**Reading a basic, greasy patch on a glutaredoxin-like domain through nanobody mutations**

The target here is a glutaredoxin domain-containing protein from Peptoniphilus, and the binder is a nanobody. The site poses a mixed chemical problem. Greasy target residues (Ile2, Ile25, Ile68, Phe80, Leu83) sit among basic ones (Lys21, Lys22, Lys26, Arg72, Arg82), and the binder's own CDR3 is rich in arginine. So which binder positions need grease, which need polarity, and which hardly matter? No assay stands behind any of this: the structures and every effect on binding are computed by a model.

Target sequence: MIKLFISSLCPDCPAALDYVKKHGIKVQIIDITSSMKALKFYLKYRDRHPYFKSIKREGKVGVPLFMIDNGRRFYTLEEFSRL
Starting nanobody: QVQLQESGGGLVMTGGSLRLSCAVSGRTSSIYIVAWFRQAPGKEREFVSGMILRIDLTYSADSVKDRFTISRDKTKNTVYLQMNSLKPEDTAVYYCAAARERKRRLQTEESDYDYWGQGTQVTVSS

Predicted structure:
Amino acid sequence: MIKLFISSLCPDCPAALDYVKKHGIKVQIIDITSSMKALKFYLKYRDRHPYFKSIKREGKVGVPLFMIDNGRRFYTLEEFSRL
Amino acid sequence: QVQLQESGGGLVMTGGSLRLSCAVSGRTSSIYIVAWFRQAPGKEREFVSGMILRIDLTYSADSVKDRFTISRDKTKNTVYLQMNSLKPEDTAVYYCAAARERKRRLQTEESDYDYWGQGTQVTVSS
């Protein structure tokens, strides 16, 4: 199952949600601001995975973000929409 | 050389469920996408649901996205279509289709697919 990390407070996240709805794309939605469990799950990847090097350097949270196979691949909405 | 064989069709009551199977054989390692299409009597063949195999990305036509789920079993080279809450409007011949390369993003046109099964009949009665 593809996971989509979002926050309800993130202004860019509605576009990702609209994209998956429009195309009937099945994802597990994880709102990182909905619980400490969701946040800790996201941070497990954000803190350690090389994909996030530039995101952390720029001081960004890094959502919305699509994750394949629990960290095998990551896509921004722009990258995901080109699939 | 890819062969597709559908199974699991039949007669079912409105509100019922069926699971279709598409057995994929031949040179299966380079298949980009598998999809289900359907054709009702007197209608054009229409896209139902598709899966990009490399990333297990699934997408569906609006009319079925809340009721139908495409999935696969990698060990059996089989793609499934789980159909729930069936309606008389779902009555059609269902086809499995495949392509080795992407022709377009989230492709839904029958011309985007190179290999086709023979089809399996689904009939939903009231």

Residues are numbered sequentially along each chain, not by an antibody scheme. The parent sequence is the best design so far, beginning with the starting nanobody. In it, CDR2 lays Ile55 against target Ile68 and Leu57 against target Ile2 and Phe80, while CDR3 sets Leu106 against target His23.

1. Thr58Ile (CDR2) with Leu106Thr (CDR3) appears to impair predicted binding to the target, and by a lot. In the parent sequence, Thr58 pairs backbone to backbone with target Lys26, and Leu106 rests against target His23. The model finds no reliable placement for the variant, so its new contacts can't be read. Swapping Leu106 for a smaller, more polar residue plausibly costs greasy contact, but the two mutations aren't separated. The parent stays.

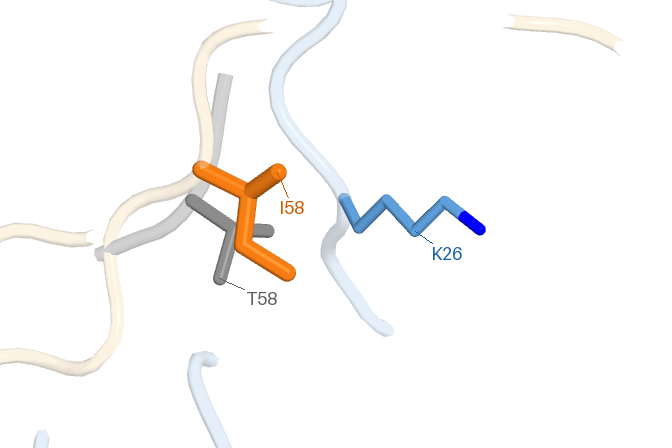
Close-up of Thr58Ile near target Lys26, with the old side chain in gray, the new one in orange and the target in blue. Throughout, dashed lines are the polar contacts of just the one model drawn; the text follows the consensus of the predictions, so the two can differ.

2. Flagging Arg54His (CDR2) plus Arg105Leu (CDR3): probably much looser than the parent sequence, by the model's estimate. Arg54 gives a backbone hydrogen bond to target Arg72, with its like charge close to target Arg73; Arg105 lies along target Arg82. Both mutations reduce positive charge beside a basic surface, which might have been expected to help, so charge alone doesn't explain the loss. The variant's pose is too uncertain to say more, and the parent is kept.

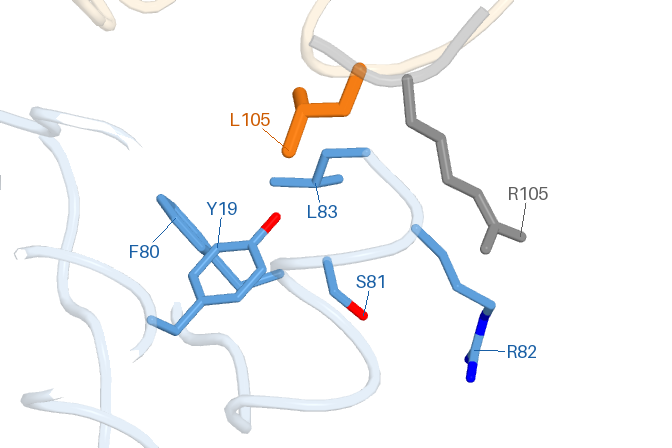
Close-up of Arg105Leu with target residues Tyr19, Phe80, Ser81, Arg82 and Leu83.

3. The Glu109Lys, Glu110Ala variant's predicted affinity probably rises above the parent sequence, a plain gain. Both residues sit late in CDR3, and neither has a steady target contact before or after. Simple charge matching would, if anything, favor keeping acids opposite a basic target, so the contacts leave this gain unexplained. Both mutations carry forward together into the new parent sequence.

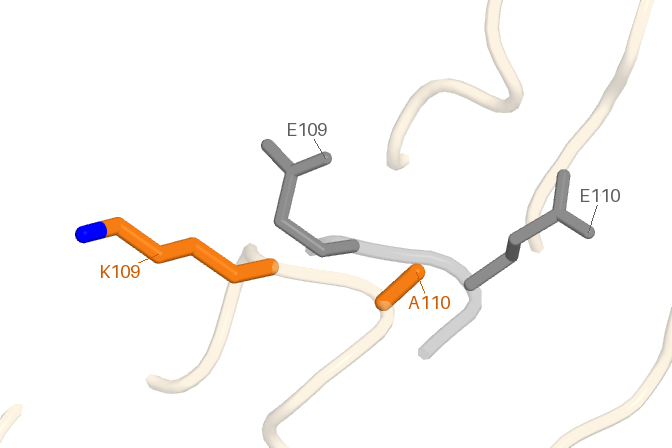
Close-up of Glu109Lys and Glu110Ala, where no target residue is near enough to be drawn.

4. In comparison to the parent sequence, the binder carrying Ile52Ala (CDR2) and Arg104Lys (CDR3) shows a predicted loss of affinity for the target, plain rather than large. Ile52 sits against target Leu83, and Ala52 loses that steady contact. Arg104 only grazes target Ser81, Arg82 and Leu83; Lys104 still grazes the first two. Arg102 gains contact with Leu83, evidently not enough to compensate. The likeliest reason is that alanine is too small to replace isoleucine's greasy surface. Neither mutation is kept.

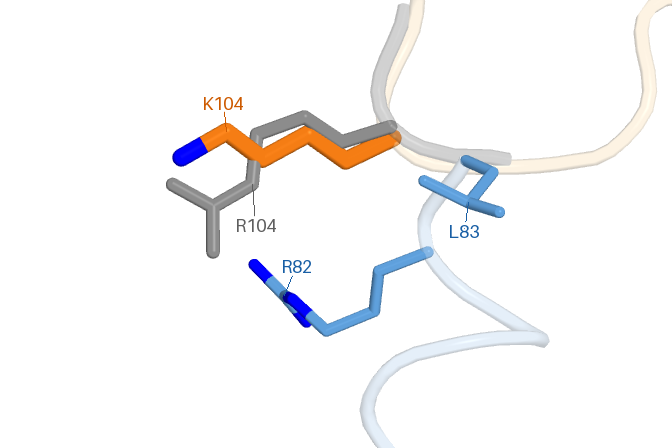
Close-up of Arg104Lys beside target Arg82 and Leu83.

5. Here's what Ile55Trp (CDR2) with Arg105Leu (CDR3) does to this binder: it lowers predicted affinity sharply. Ile55 lies against target Ile68, a greasy match, while Arg105 makes only light contact with target Ser81, Arg82 and Leu83. No trustworthy pose emerges for the pair. Tryptophan is greasy too, but much bulkier, so size may be the trouble at position 55. Arg105Leu is also present in an earlier losing pair, so the blame stays shared. The parent is unchanged.

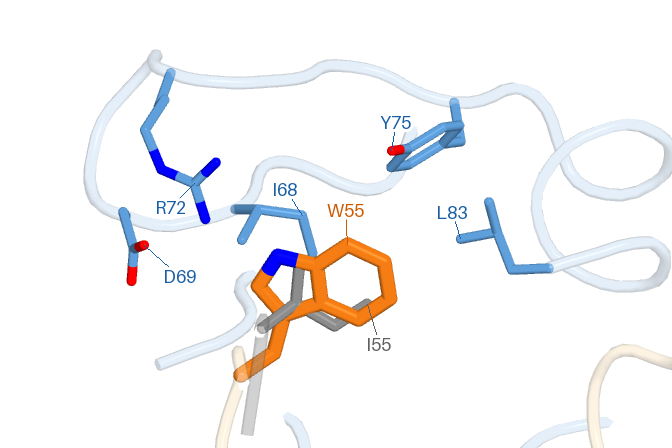
Close-up of Ile55Trp with target Ile68, Asp69, Arg72, Tyr75 and Leu83.

6. Mutations: Ile52Leu and Tyr59Phe, both in CDR2. Predicted binding call: strongly weakened relative to the parent sequence. Yet the contacts look healthy. Leu52 keeps its place against target Leu83, Phe59 settles on target Ile25 where Tyr59 only brushed by, Ser60 pairs with the Gly24 backbone, and Arg105 rests on Arg82. Nothing in that list accounts for the loss. It is a useful warning that more contacts don't guarantee a better prediction. The parent remains in place.

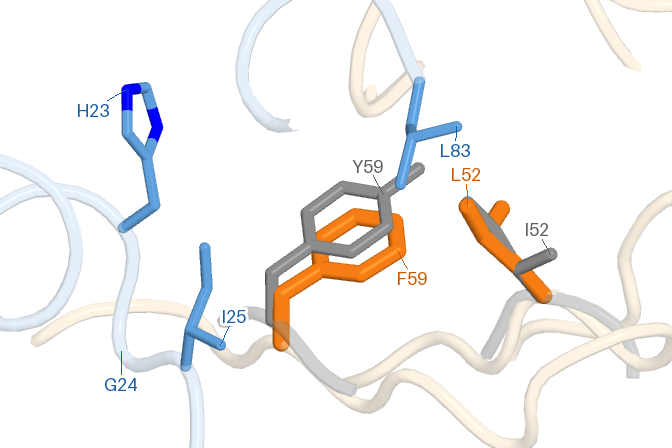
Close-up of Tyr59Phe and Ile52Leu with target His23, Gly24, Ile25 and Leu83.

7. Arg54Lys (CDR2) together with Gln107Leu (CDR3) appears to impair predicted binding to the target severely. Arg54 reaches target Arg72 through its backbone, and lysine preserves the positive charge, so that half is conservative. Gln107 has no steady target contact; leucine there trades a polar side chain for a greasy one. That makes Gln107Leu the more suspicious half, but only as an inference, since the modelled pose is unreliable. The pair is dropped.

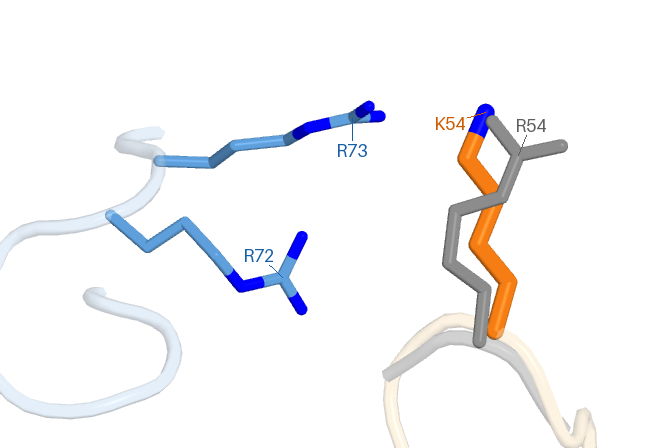
Close-up of Arg54Lys near target Arg72 and Arg73.

8. Flagging Tyr32Ile (CDR1) plus Ile55Gln (CDR2): probably far looser than the parent sequence, as modelled. Tyr32 makes only slight contact with target Leu83, whereas Ile55 sits firmly on target Ile68. Glutamine puts a polar side chain where the target offers grease, a plausible reason for the drop, though Tyr32Ile could contribute. With no dependable pose, the new contacts stay unknown. The parent sequence stands.

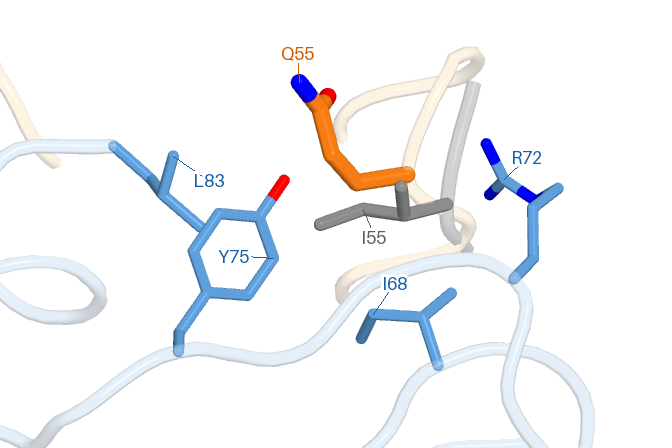
Close-up of Ile55Gln with target Ile68, Arg72, Tyr75 and Leu83.

9. The Arg104Leu, Arg105Leu variant's predicted affinity probably sinks well below the parent sequence. These CDR3 neighbors both skim target Ser81, Arg82 and Leu83. Replacing them removes two positive charges near target Arg82 and adds grease near Leu83, which sounds favorable on paper. The prediction disagrees, and light contacts like these don't show why. Neither leucine is retained.

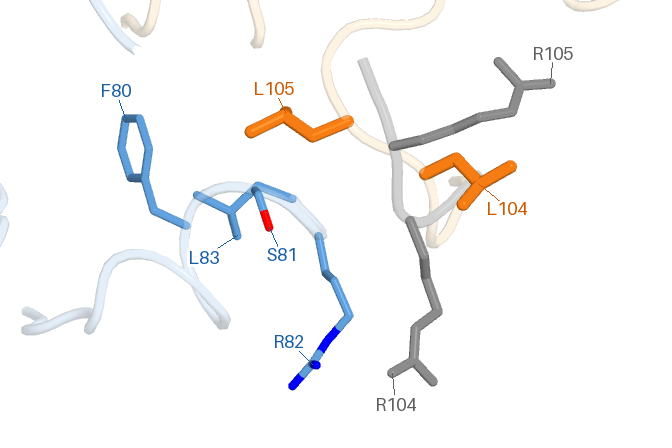
Arg105Leu and Arg104Leu laid onto the earlier design's pose, with target Phe80, Ser81, Arg82 and Leu83.

10. In comparison to the parent sequence, the binder carrying Arg104Leu and Leu106Val, both in CDR3, shows a large predicted loss of affinity for the target. Leu106 is the firmer contact of the two, resting on target His23, while Arg104 merely grazes the Ser81 to Leu83 stretch. Valine is still greasy but smaller, so it may fill the space beside His23 less well. Arg104Leu is a confounder, and the pose is unsettled. The parent is retained.

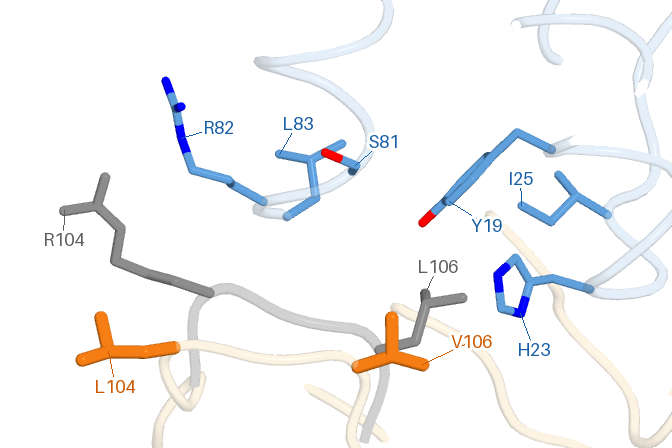
Arg104Leu and Leu106Val laid onto the earlier design's pose, with target Tyr19, His23, Ile25, Ser81, Arg82 and Leu83.

11. Here's what Ile55Met with Thr58Glu, both in CDR2, does to this binder: it lowers predicted affinity by a wide margin. Again the contacts seem richer. Met55 touches target Ile68, Tyr75 and Leu83, and Glu58 pairs with the Lys26 backbone and lies against that residue, an apparently sensible match of opposite charges. Tyr59, Ser60 and Arg102 gain contacts as well. The contacts don't explain the result, and the parent goes on unaltered.

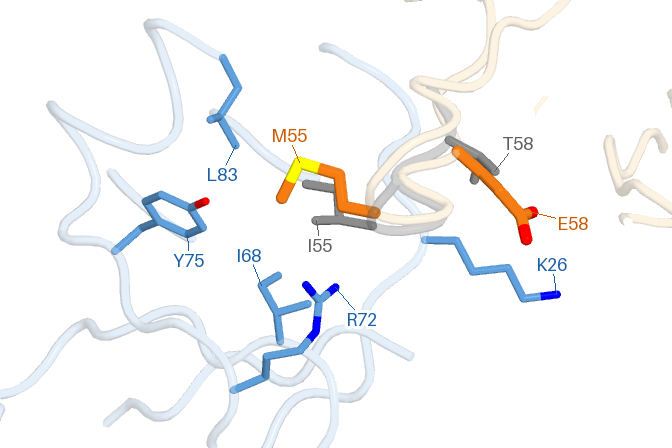
Close-up of Ile55Met and Thr58Glu with target Lys26, Ile68, Arg72, Tyr75 and Leu83.

12. Mutations: Arg102Thr and Leu106Pro, both in CDR3. Predicted binding call: heavily weakened relative to the parent sequence. Arg102 lightly touches target Arg82 and Leu83, and Leu106 covers target His23. Proline restricts the backbone as well as changing the side chain, so it may disturb the loop, while threonine is shorter and uncharged. The model can't place this variant with confidence, and the two effects can't be split. Both mutations are left behind.

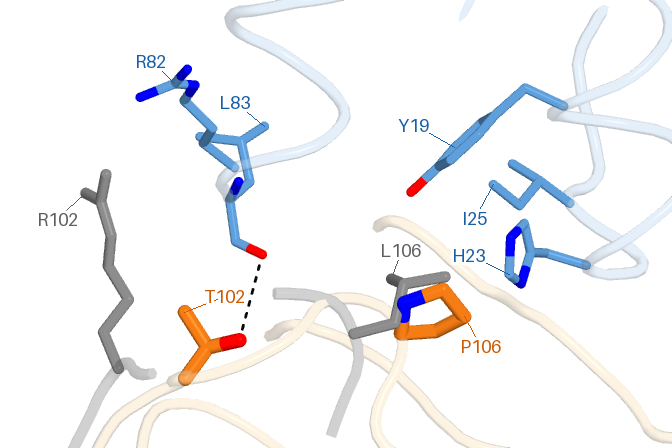
Close-up of Leu106Pro and Arg102Thr with target Tyr19, His23, Ile25, Arg82 and Leu83.

13. Arg104Ser with Leu106Ala, again in CDR3, appears to impair predicted binding to the target greatly. Alanine keeps little of the greasy surface that Leu106 offers to target His23, which is the simplest explanation. Arg104Ser also gives up a long charged side chain that has only passing contact with the target's last three residues. Without a reliable pose, its share remains open. The parent sequence holds.

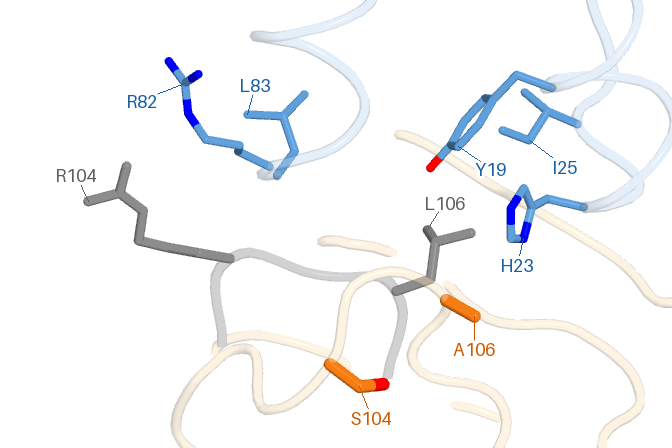
Close-up of Leu106Ala and Arg104Ser with target Tyr19, His23, Ile25, Arg82 and Leu83.

14. Flagging Arg104Phe plus Leu106Phe in CDR3: probably much looser than the parent sequence, on the model's reckoning. Here position 106 goes up in size and becomes aromatic, rather than shrinking. Phenylalanine may be too bulky where Leu106 meets target His23, though Arg104Phe adds a second large ring nearby. The variant's placement is not dependable enough to tell them apart. Neither ring is adopted.

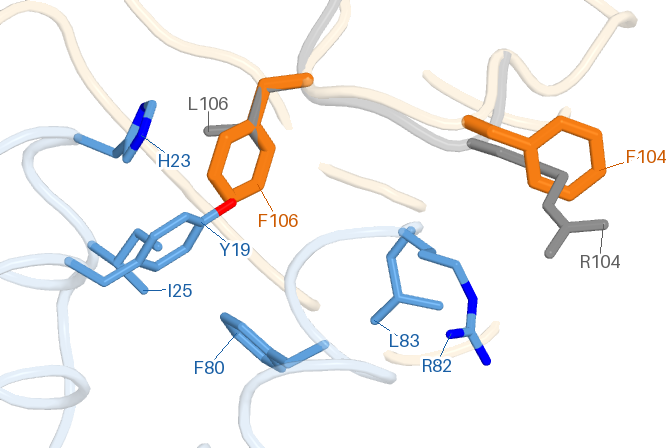
Close-up of Leu106Phe and Arg104Phe with target Tyr19, His23, Ile25, Phe80, Arg82 and Leu83.

15. The Arg102Ser, Leu106Met variant's predicted affinity probably sinks far below the parent sequence. Methionine is close to leucine in size and greasiness, so it is the gentlest change at 106 in this series. Arg102Ser removes a charge and most of a side chain that lightly meets target Arg82 and Leu83. Either could matter, and the uncertain pose doesn't settle it. The parent carries on.

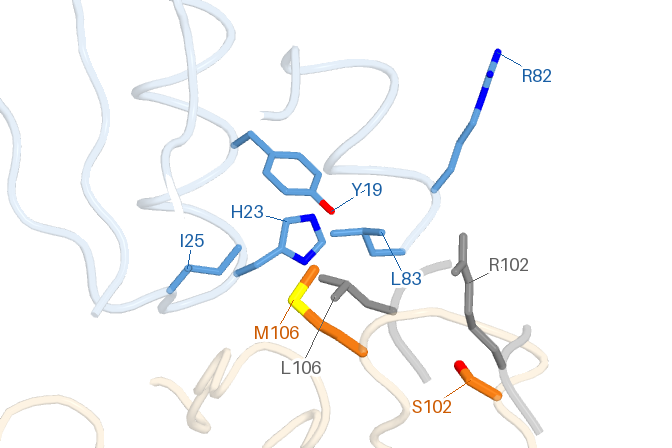
Close-up of Leu106Met and Arg102Ser with target Tyr19, His23, Ile25, Arg82 and Leu83.

16. In comparison to the parent sequence, the binder carrying Arg54Lys (CDR2) and Arg104Gly (CDR3) shows a plain predicted gain in affinity for the target. Lys54 keeps the backbone hydrogen bond to target Arg72, and Gly104 still grazes target Ser81, Arg82 and Leu83. Meanwhile, Arg102 now rests on Leu83. Losing the bulk and charge of Arg104 may ease crowding near Arg82, but the pair isn't separated. Both mutations are carried forward.

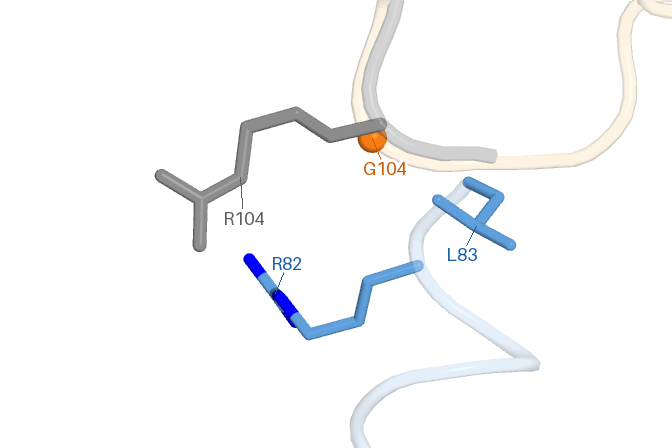
Close-up of Arg104Gly with target Arg82 and Leu83.

The overall best design therefore carries Arg54Lys, Arg104Gly, Glu109Lys and Glu110Ala, and its predicted improvement over the starting nanobody is large.

Final nanobody: QVQLQESGGGLVMTGGSLRLSCAVSGRTSSIYIVAWFRQAPGKEREFVSGMILKIDLTYSADSVKDRFTISRDKTKNTVYLQMNSLKPEDTAVYYCAAARERKGRLQTKASDYDYWGQGTQVTVSS

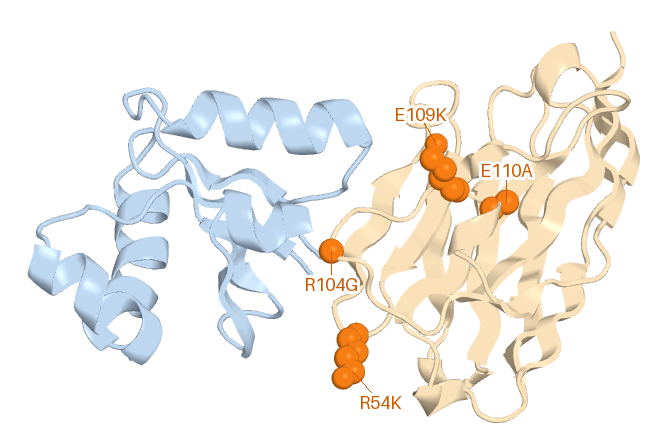
The whole final complex, with the target in pale blue, the binder in pale orange and the side chains that differ from the start as orange spheres.

What does this target want from a binder? The predictions favor a greasy CDR2 core: Ile52 against target Leu83, Ile55 against Ile68, and Leu57 against Ile2, Ile25 and Phe80. Alanine at 52 and tryptophan, glutamine or methionine at 55 all appear in losing variants, as does leucine at 52, so greasiness alone is not enough. Leu57 is never varied, so its importance rests on contacts only.

In CDR3, Leu106 beside target His23 looks like the residue to keep. Threonine, valine, proline, alanine, phenylalanine and methionine all lose there, though always with a partner mutation. Arg102 is best left alone on similar, thinner evidence, as is Arg105, whose change to leucine loses in every pairing. Position 104 tolerates glycine in the final design, so a long basic side chain isn't required there.

Polar anchors matter too. Position 54 accepts lysine while its backbone bonds to target Arg72. Ser60 pairs with the His23 backbone, and the Lys65 side chain bonds to the Lys21 backbone; both are untested by mutation. Thr58 is safer kept, since isoleucine and glutamate both sit in losing pairs. Finally, the gain from Glu109Lys with Glu110Ala suggests that residues without steady contacts deserve attention, even when the contacts can't say why.